# Fitting a nanobody to a YbjN domain

A surface that mixes aspartates and exposed backbone with small hydrophobic patches poses an awkward chemical problem: a binder must cover the greasy parts while repaying every polar group for the water it displaces. This site, formed by strands, loops and a helix, belonged to a YbjN domain-containing protein from Oscillatoriophycideae, and the binder was a nanobody. All structures, and all judgments of whether binding rose, fell or held, came from computation rather than experiment.

Target sequence: MAEAFDRLTIGMTEKILGYVSSSYKEIGNRTYVFVIDDVKVLLVNNGSSLQFRANFNGDHSLSKANEWNETKRFTRCYVESDGSIVLEADYSFDGGFTIENLVNFLEIFKVSLQTFCSEVL

Starting nanobody: DVQLVESGGGLVQPGGSLRLSCAASESIIDLGQMAWYRQGPGEQRELVAVIVSERFKRYADSVKGRFTISRDNAKNMVYLLMSNLRPEDTAVYYCNRYKREPWGQGTQVTVSS

Backbone model:
Amino acid sequence: MAEAFDRLTIGMTEKILGYVSSSYKEIGNRTYVFVIDDVKVLLVNNGSSLQFRANFNGDHSLSKANEWNETKRFTRCYVESDGSIVLEADYSFDGGFTIENLVNFLEIFKVSLQTFCSEVL
Amino acid sequence: DVQLVESGGGLVQPGGSLRLSCAASESIIDLGQMAWYRQGPGEQRELVAVIVSERFKRYADSVKGRFTISRDNAKNMVYLLMSNLRPEDTAVYYCNRYKREPWGQGTQVTVSS
């Protein structure tokens, strides 16, 4: 039976990242940088939730971003005022979580990111 | 600020090849998308190729099948291998982190017989 938690510790974070990345680094405030297929991703732990975030410079299409959000599940994206585009996903800790839940959440983000790189960027 | 230095340009005959290099002062993983641009005489700067990773690359239609963008994360290098060059490819080529100031001096490529 998998143990449930309501807080994501440093040890848990490093275990989760170890499943999907060959490298990661804490950069402060419970935020980690890690790499998927040479793409930098942030893991942001705000205490009550976990976010994955990938940011891409450029002048990206608002219509492609809207199409992504209309047709894809599990993530959202948006174009920032400088033209960069962001892909994000969030997981609430409310109600508890298992390590397996968070590993699955990260695997879903990884697949979404791969699709995002080929279809939107 | 990040320093990006282009090199490898030169004079080449039509049908020839060149490899351009871009040396970065920081990790190119941390810089995100990297790109090559070019600017011909009297023209606006145009995007030639973008690399997100070795698996995800994009090219302008005019260079597809002839140019290859690549990167070496360990050396902080981005490359543009240009094959089957045409006079229309004559331009100053710039490396940049996808539409960010400032621009370097670039490297001149001249395709002429």

Numbering runs sequentially along each chain, not by an antibody scheme. Each mutant was made from, and compared with, the current lead, initially the starting nanobody.

## 1. Phe56Leu/Arg100Gly

With Phe56Leu/Arg100Gly, the modelled interaction got weaker, and no reliable pose emerged. The binder's Phe56, in CDR2, had rested against the target's helical Gln114, Cys117 and Ser118, while Arg100 in CDR3 only grazed target Asn57. Leucine offers less flat surface and glycine loosens a loop, but the two effects could not be separated.

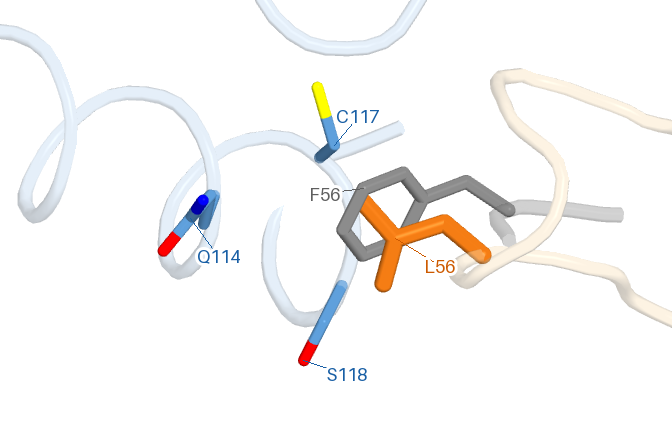
Phe56Leu beside target Gln114, Cys117 and Ser118, with the old side chain gray, the new one orange and target residues blue. The close-ups each come from a single predicted structure, whose polar contacts are dashed; a bond that most other predictions lack is treated as absent in the text.

## 2. Phe56Tyr

Phe56Tyr left predicted binding essentially unchanged. The tyrosine still lay against target Gln114 and Cys117, gave up Ser118, and added packing and a hydrogen bond with Asp37. The trade was apparently even, and phenylalanine stayed.

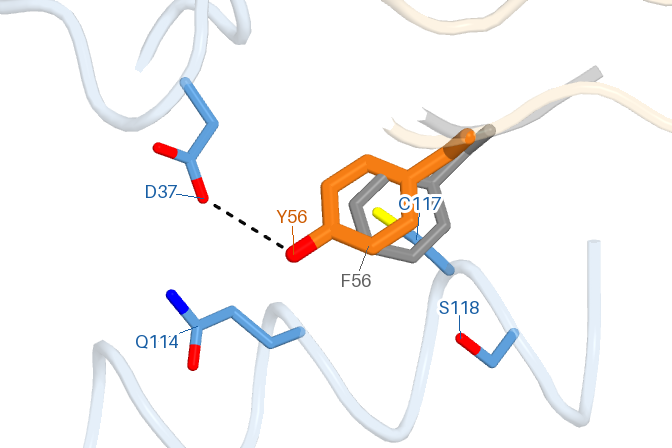
Phe56Tyr with target Asp37, Gln114, Cys117 and Ser118.

## 3. Arg58Asp/Arg100His

Arg58Asp/Arg100His was much less likely to bind, by the model, and could not be placed with confidence. Arg58 in CDR2 had leaned on target Leu121 and hydrogen-bonded to its backbone, which a short carboxylate is poorly equipped to do. Losing positive charge near an acidic site may also have mattered, though neither substitution was tested alone.

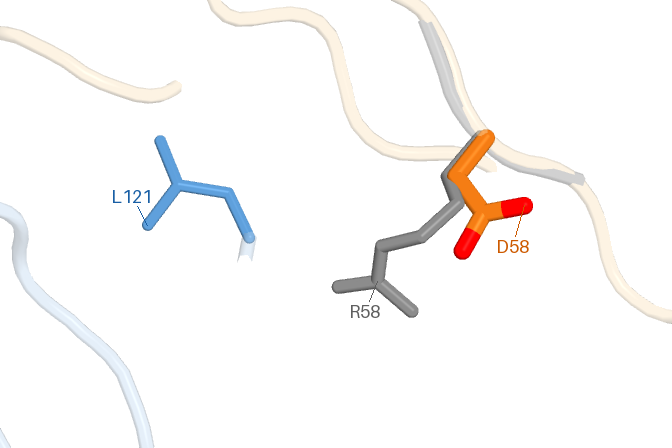
Arg58Asp near target Leu121, with the mutant laid onto the earlier design's pose.

## 4. Leu31Phe

Leu31Phe, in CDR1, improved predicted binding and became the current lead. Leucine had scarcely reached target Asn57; phenylalanine packed against it, and their backbones formed a hydrogen bond. In CDR3, Arg97 also gained packing and a hydrogen bond with Asn57, and Tyr98 paired its backbone with target Asp59.

The binder's Phe56 lost touch with target Ser118, Arg58 stopped packing against Leu121, and framework Asn73 lost its hydrogen bond to Asp38. I would infer that a better seat on the target's Asn57 loop outweighed these losses.

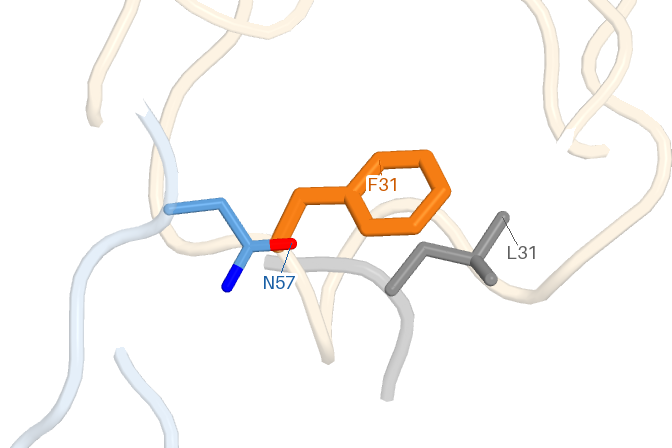
Leu31Phe next to target Asn57.

## 5. Arg55Lys

Arg55Lys was expected to bind about as well as the current lead, which was retained. Lysine at this CDR2 position preserved arginine's salt bridge to target Asp37, suggesting that either long cation would serve.

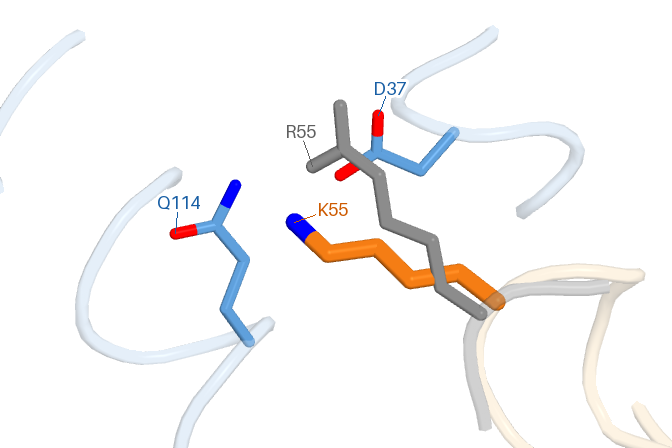
Arg55Lys with target Asp37 and Gln114.

## 6. Ile29Leu/Tyr98Val

The modelled interface improved with Ile29Leu/Tyr98Val, and both substitutions were carried forward. In CDR1, Ile29 had touched target Val35 and Asp38, whereas leucine lay against Lys40. In CDR3, valine exchanged tyrosine's contact with target His60 for one with Gly58, keeping the backbone hydrogen bond to Asp59.

The binder's Val52 also picked up the target's Phe56, and Lys99 settled against Asp59. Valine favors an extended backbone, which may have suited this pairing of loops, but the credit could not be assigned to either substitution.

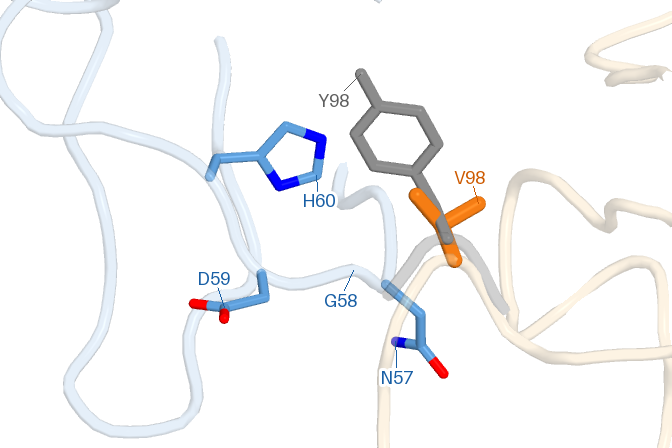
Tyr98Val along target Asn57, Gly58, Asp59 and His60.

## 7. Leu29Arg

Leu29Arg sharply reduced predicted binding, leaving no trustworthy pose. Leucine had rested against target Lys40, whose side chain is hydrocarbon up to its charged tip. Arginine probably brought like charges together where a nonpolar group fitted better.

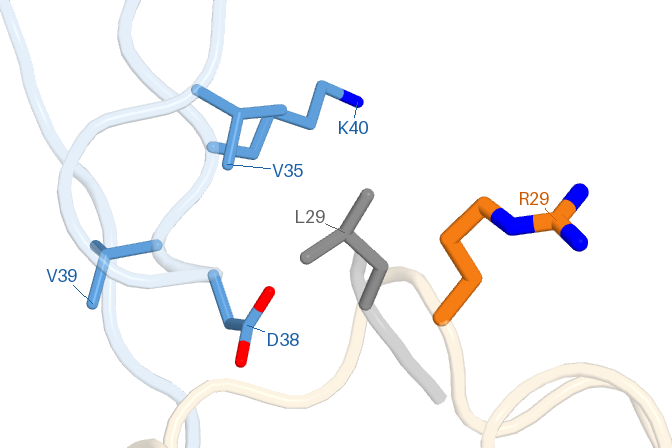
Leu29Arg among target Val35, Asp38, Val39 and Lys40.

## 8. Arg97Lys

Arg97Lys was expected to be a weaker binder. Arginine had packed against and hydrogen-bonded to target Asn57, with a backbone bond to Gly58; lysine merely brushed both. The binder's Phe31 lost its packing against Asn57, and Ser53 and Val98 lost hydrogen bonds to the backbones of Asp37 and Asp59.

New contacts from Leu29 to target Asp38 and from Arg100 to the Asp82 backbone did not compensate. Charge alone seemed insufficient here, pointing to a role for the flat, hydrogen-bonding guanidinium group.

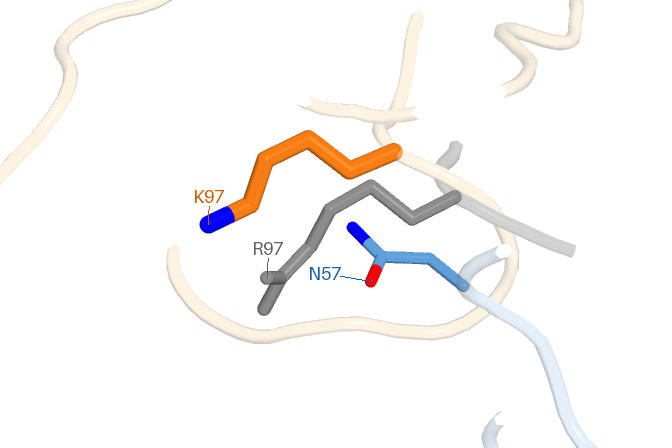
Arg97Lys beside target Asn57.

## 9. Phe31Leu

The reversion Phe31Leu made the modelled interaction far weaker. Leucine hardly contacted target Asn57, the backbone bond between them vanished, and Arg97 lost its hold on Asn57 and Gly58. Gains by Leu29 at target Val39 and Gln33 at Asn57 were not enough. Mirroring the fourth mutant, this suggested that the ring helped CDR1 and CDR3 engage the same loop together.

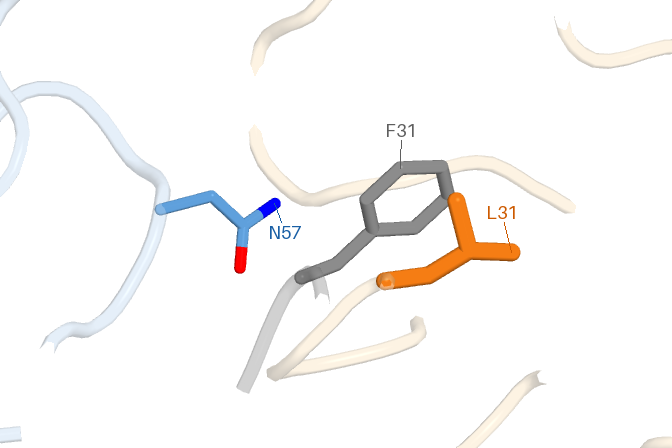
Phe31Leu next to target Asn57.

## 10. Arg100Glu

The modelled interface deteriorated badly with Arg100Glu. Although peripheral at the start, Arg100 by now lay against target Gly58 and Asp82, forming a salt bridge with Asp82 and a hydrogen bond with Ser84. Glutamate made none of these contacts and only skimmed Asn57, plausibly because Asp82 repelled it.

The disturbance reached CDR1, where Phe31 let go of target Asn57 and Leu29 shifted from Lys40 to Asp38. New hydrogen bonds from the binder's Gln33 and Asn73 did not offset it.

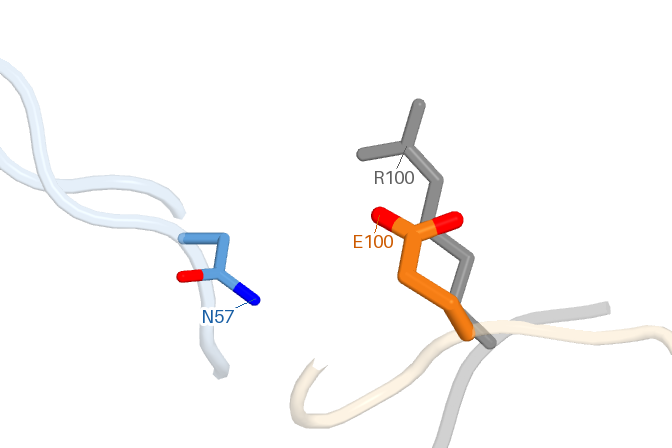
Arg100Glu near target Asn57, with the earlier binder laid onto the new pose.

## 11. Gly32Trp

Gly32Trp was far less likely to bind, by the model, which found no convincing arrangement. This CDR1 glycine had sat just within reach of the target's Asn55 and Phe56, between two binder residues that held Asn57. There was probably no room for an indole, or the loop needed glycine's backbone freedom.

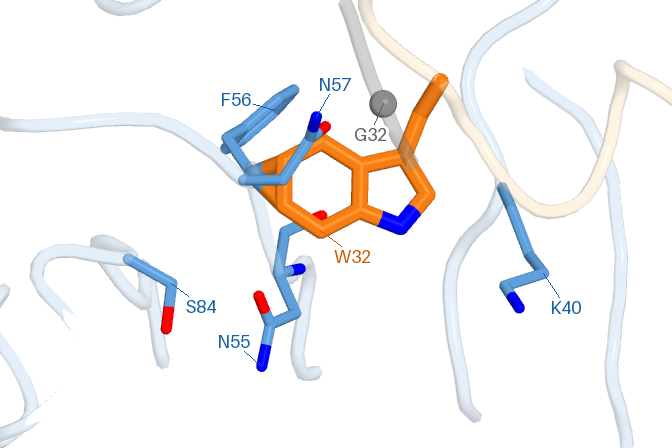
Gly32Trp with target Lys40, Asn55, Phe56, Asn57 and Ser84.

## 12. Phe56Asp

Predicted binding fell steeply with Phe56Asp, and the pose became uncertain. In the current lead, the binder's ring covered target Gln114, Cys117 and Ser118. Aspartate removed that cover and put a negative charge near Asp37. Since tyrosine had been tolerated, the helix appeared to favor a broad, uncharged partner.

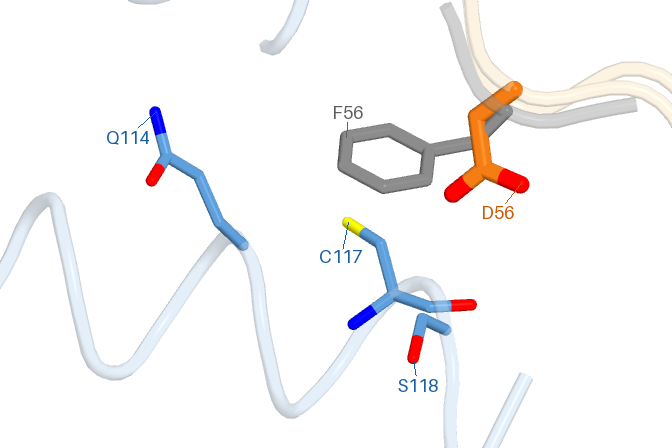
Phe56Asp against target Gln114, Cys117 and Ser118, with the mutant laid onto the earlier design's pose.

## 13. Phe31Gln/Gln33Glu

Phe31Gln/Gln33Glu was expected to be a much weaker binder, and it adopted a different pose. Previously Phe31 had held target Asn57, while Gln33 hydrogen-bonded to the Asn57 backbone and to His60. Now Gln31 lay among the target's Val39, Lys40 and Phe56, bonding to the backbones of Lys40 and Asn55, and Glu33 formed a salt bridge with Lys40.

These reasonable-looking contacts apparently could not replace the original grip on the loop. How much each substitution cost was unresolved.

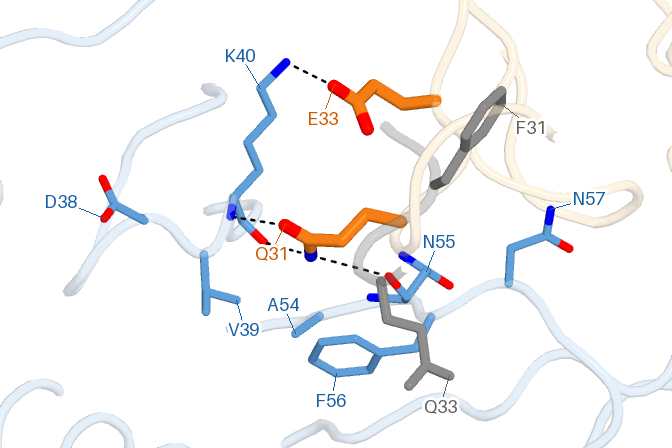
Phe31Gln/Gln33Glu with target residues including Val39, Lys40, Asn55, Phe56 and Asn57.

## 14. Arg97Tyr

Arg97Tyr weakened the modelled interaction. Arginine's contacts with target Asn57 and Gly58 gave way to a hydrogen bond from the tyrosine's backbone to Asn57. The binder's Val98 and Lys99 lost their contacts with Asp59, and Leu29 slid from Lys40 to Asp38. Lysine had offered charge and tyrosine a flat group; arginine perhaps did better by combining them.

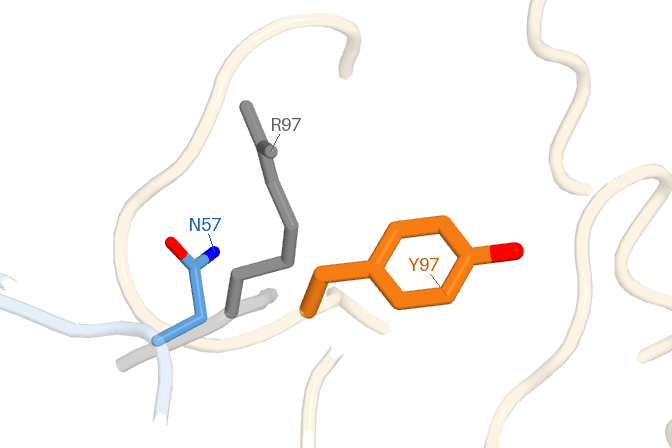
Arg97Tyr beside target Asn57.

## 15. Arg97Lys/Arg100His

Arg97Lys/Arg100His greatly reduced predicted binding and gave no dependable pose. It removed both the arginine holding target Asn57 and the one reaching Asp82 and Ser84. Arg97Lys alone had been less damaging, so the shorter, mostly neutral histidine probably added to the loss.

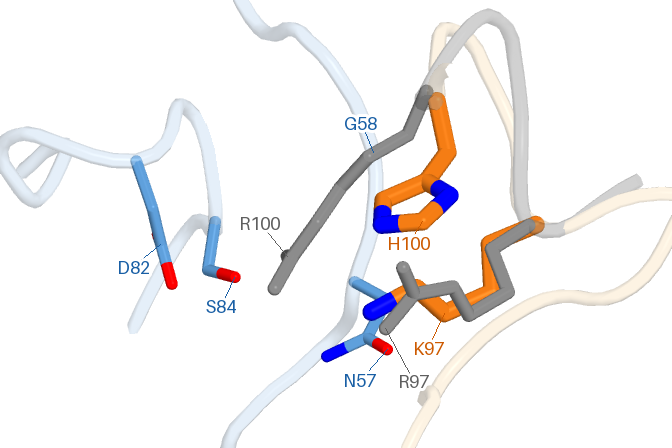
Arg97Lys/Arg100His with target Asn57, Gly58, Asp82 and Ser84, the mutant laid onto the earlier design's pose.

## 16. Val98Leu/Lys99Asp

With Val98Leu/Lys99Asp the modelled interface deteriorated severely, and the binder's position was left in doubt. Val98 had fitted against target Gly58 and paired its backbone with Asp59, while Lys99 lay alongside Asp59. Repulsion between aspartates is a plausible explanation, although leucine's different shape may have contributed.

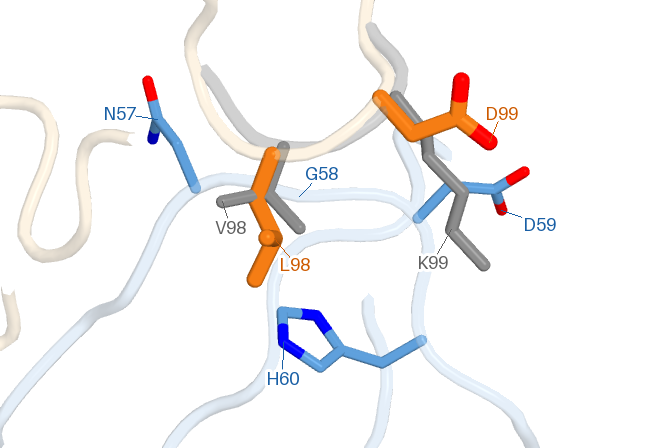
Val98Leu/Lys99Asp along target Asn57 to His60, with the mutant laid onto the earlier design's pose.

## 17. Leu29Phe

Leu29Phe was expected to be a stronger binder and became the current lead. Where leucine had rested only against target Lys40, the ring also reached Val33 and Val35 on the neighboring strand. The binder's Phe56 additionally gained contact with Asp37. A larger nonpolar side chain seemed to cover this hydrophobic patch more fully, consistent with arginine's poor showing there.

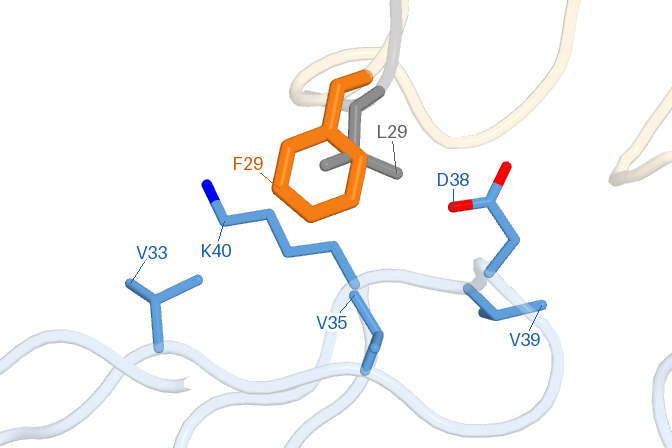
Leu29Phe among target Val33, Val35, Asp38, Val39 and Lys40.

## What the predictions favor

The best design carried Ile29Phe/Leu31Phe/Tyr98Val. It was predicted to bind far better than the starting nanobody, with a confidently modelled interface.

Final sequence: DVQLVESGGGLVQPGGSLRLSCAASESIFDFGQMAWYRQGPGEQRELVAVIVSERFKRYADSVKGRFTISRDNAKNMVYLLMSNLRPEDTAVYYCNRVKREPWGQGTQVTVSS

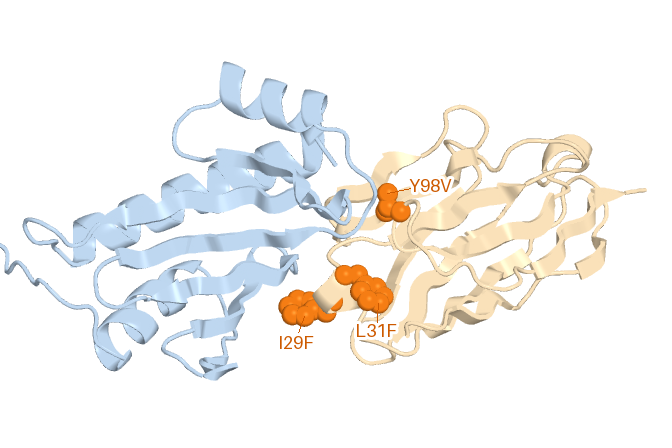
The final complex, with the target pale blue, the binder pale orange and side chains that differ from the start as orange spheres.

The predictions favored a close grip on the target's loop from Asn57 to His60. On the binder, that meant phenylalanine at 31, arginine at 97, Gln33 supplying hydrogen bonds, and a backbone at 98 paired with target Asp59. Valine served at 98, though it was never tested alone.

Aromatic rings were favored on either side: phenylalanine at binder position 29 over target Val33, Val35 and Lys40, and phenylalanine or tyrosine at 56 against the helix. Target Asp82 suited arginine at 100, while Asp37 accepted arginine or lysine at 55. The final model also paired binder Asp30 with target Lys40, framework Arg71 with Asp38, and Val52 and Arg58 with Leu121, but none of these was probed individually.

The predictions argued against acidic residues at binder positions 56 and 100, and less conclusively at 33, 58 and 99. They also disfavored arginine at 29, tryptophan in place of Gly32, and replacing Phe31 or Arg97 with even the seemingly conservative leucine or lysine.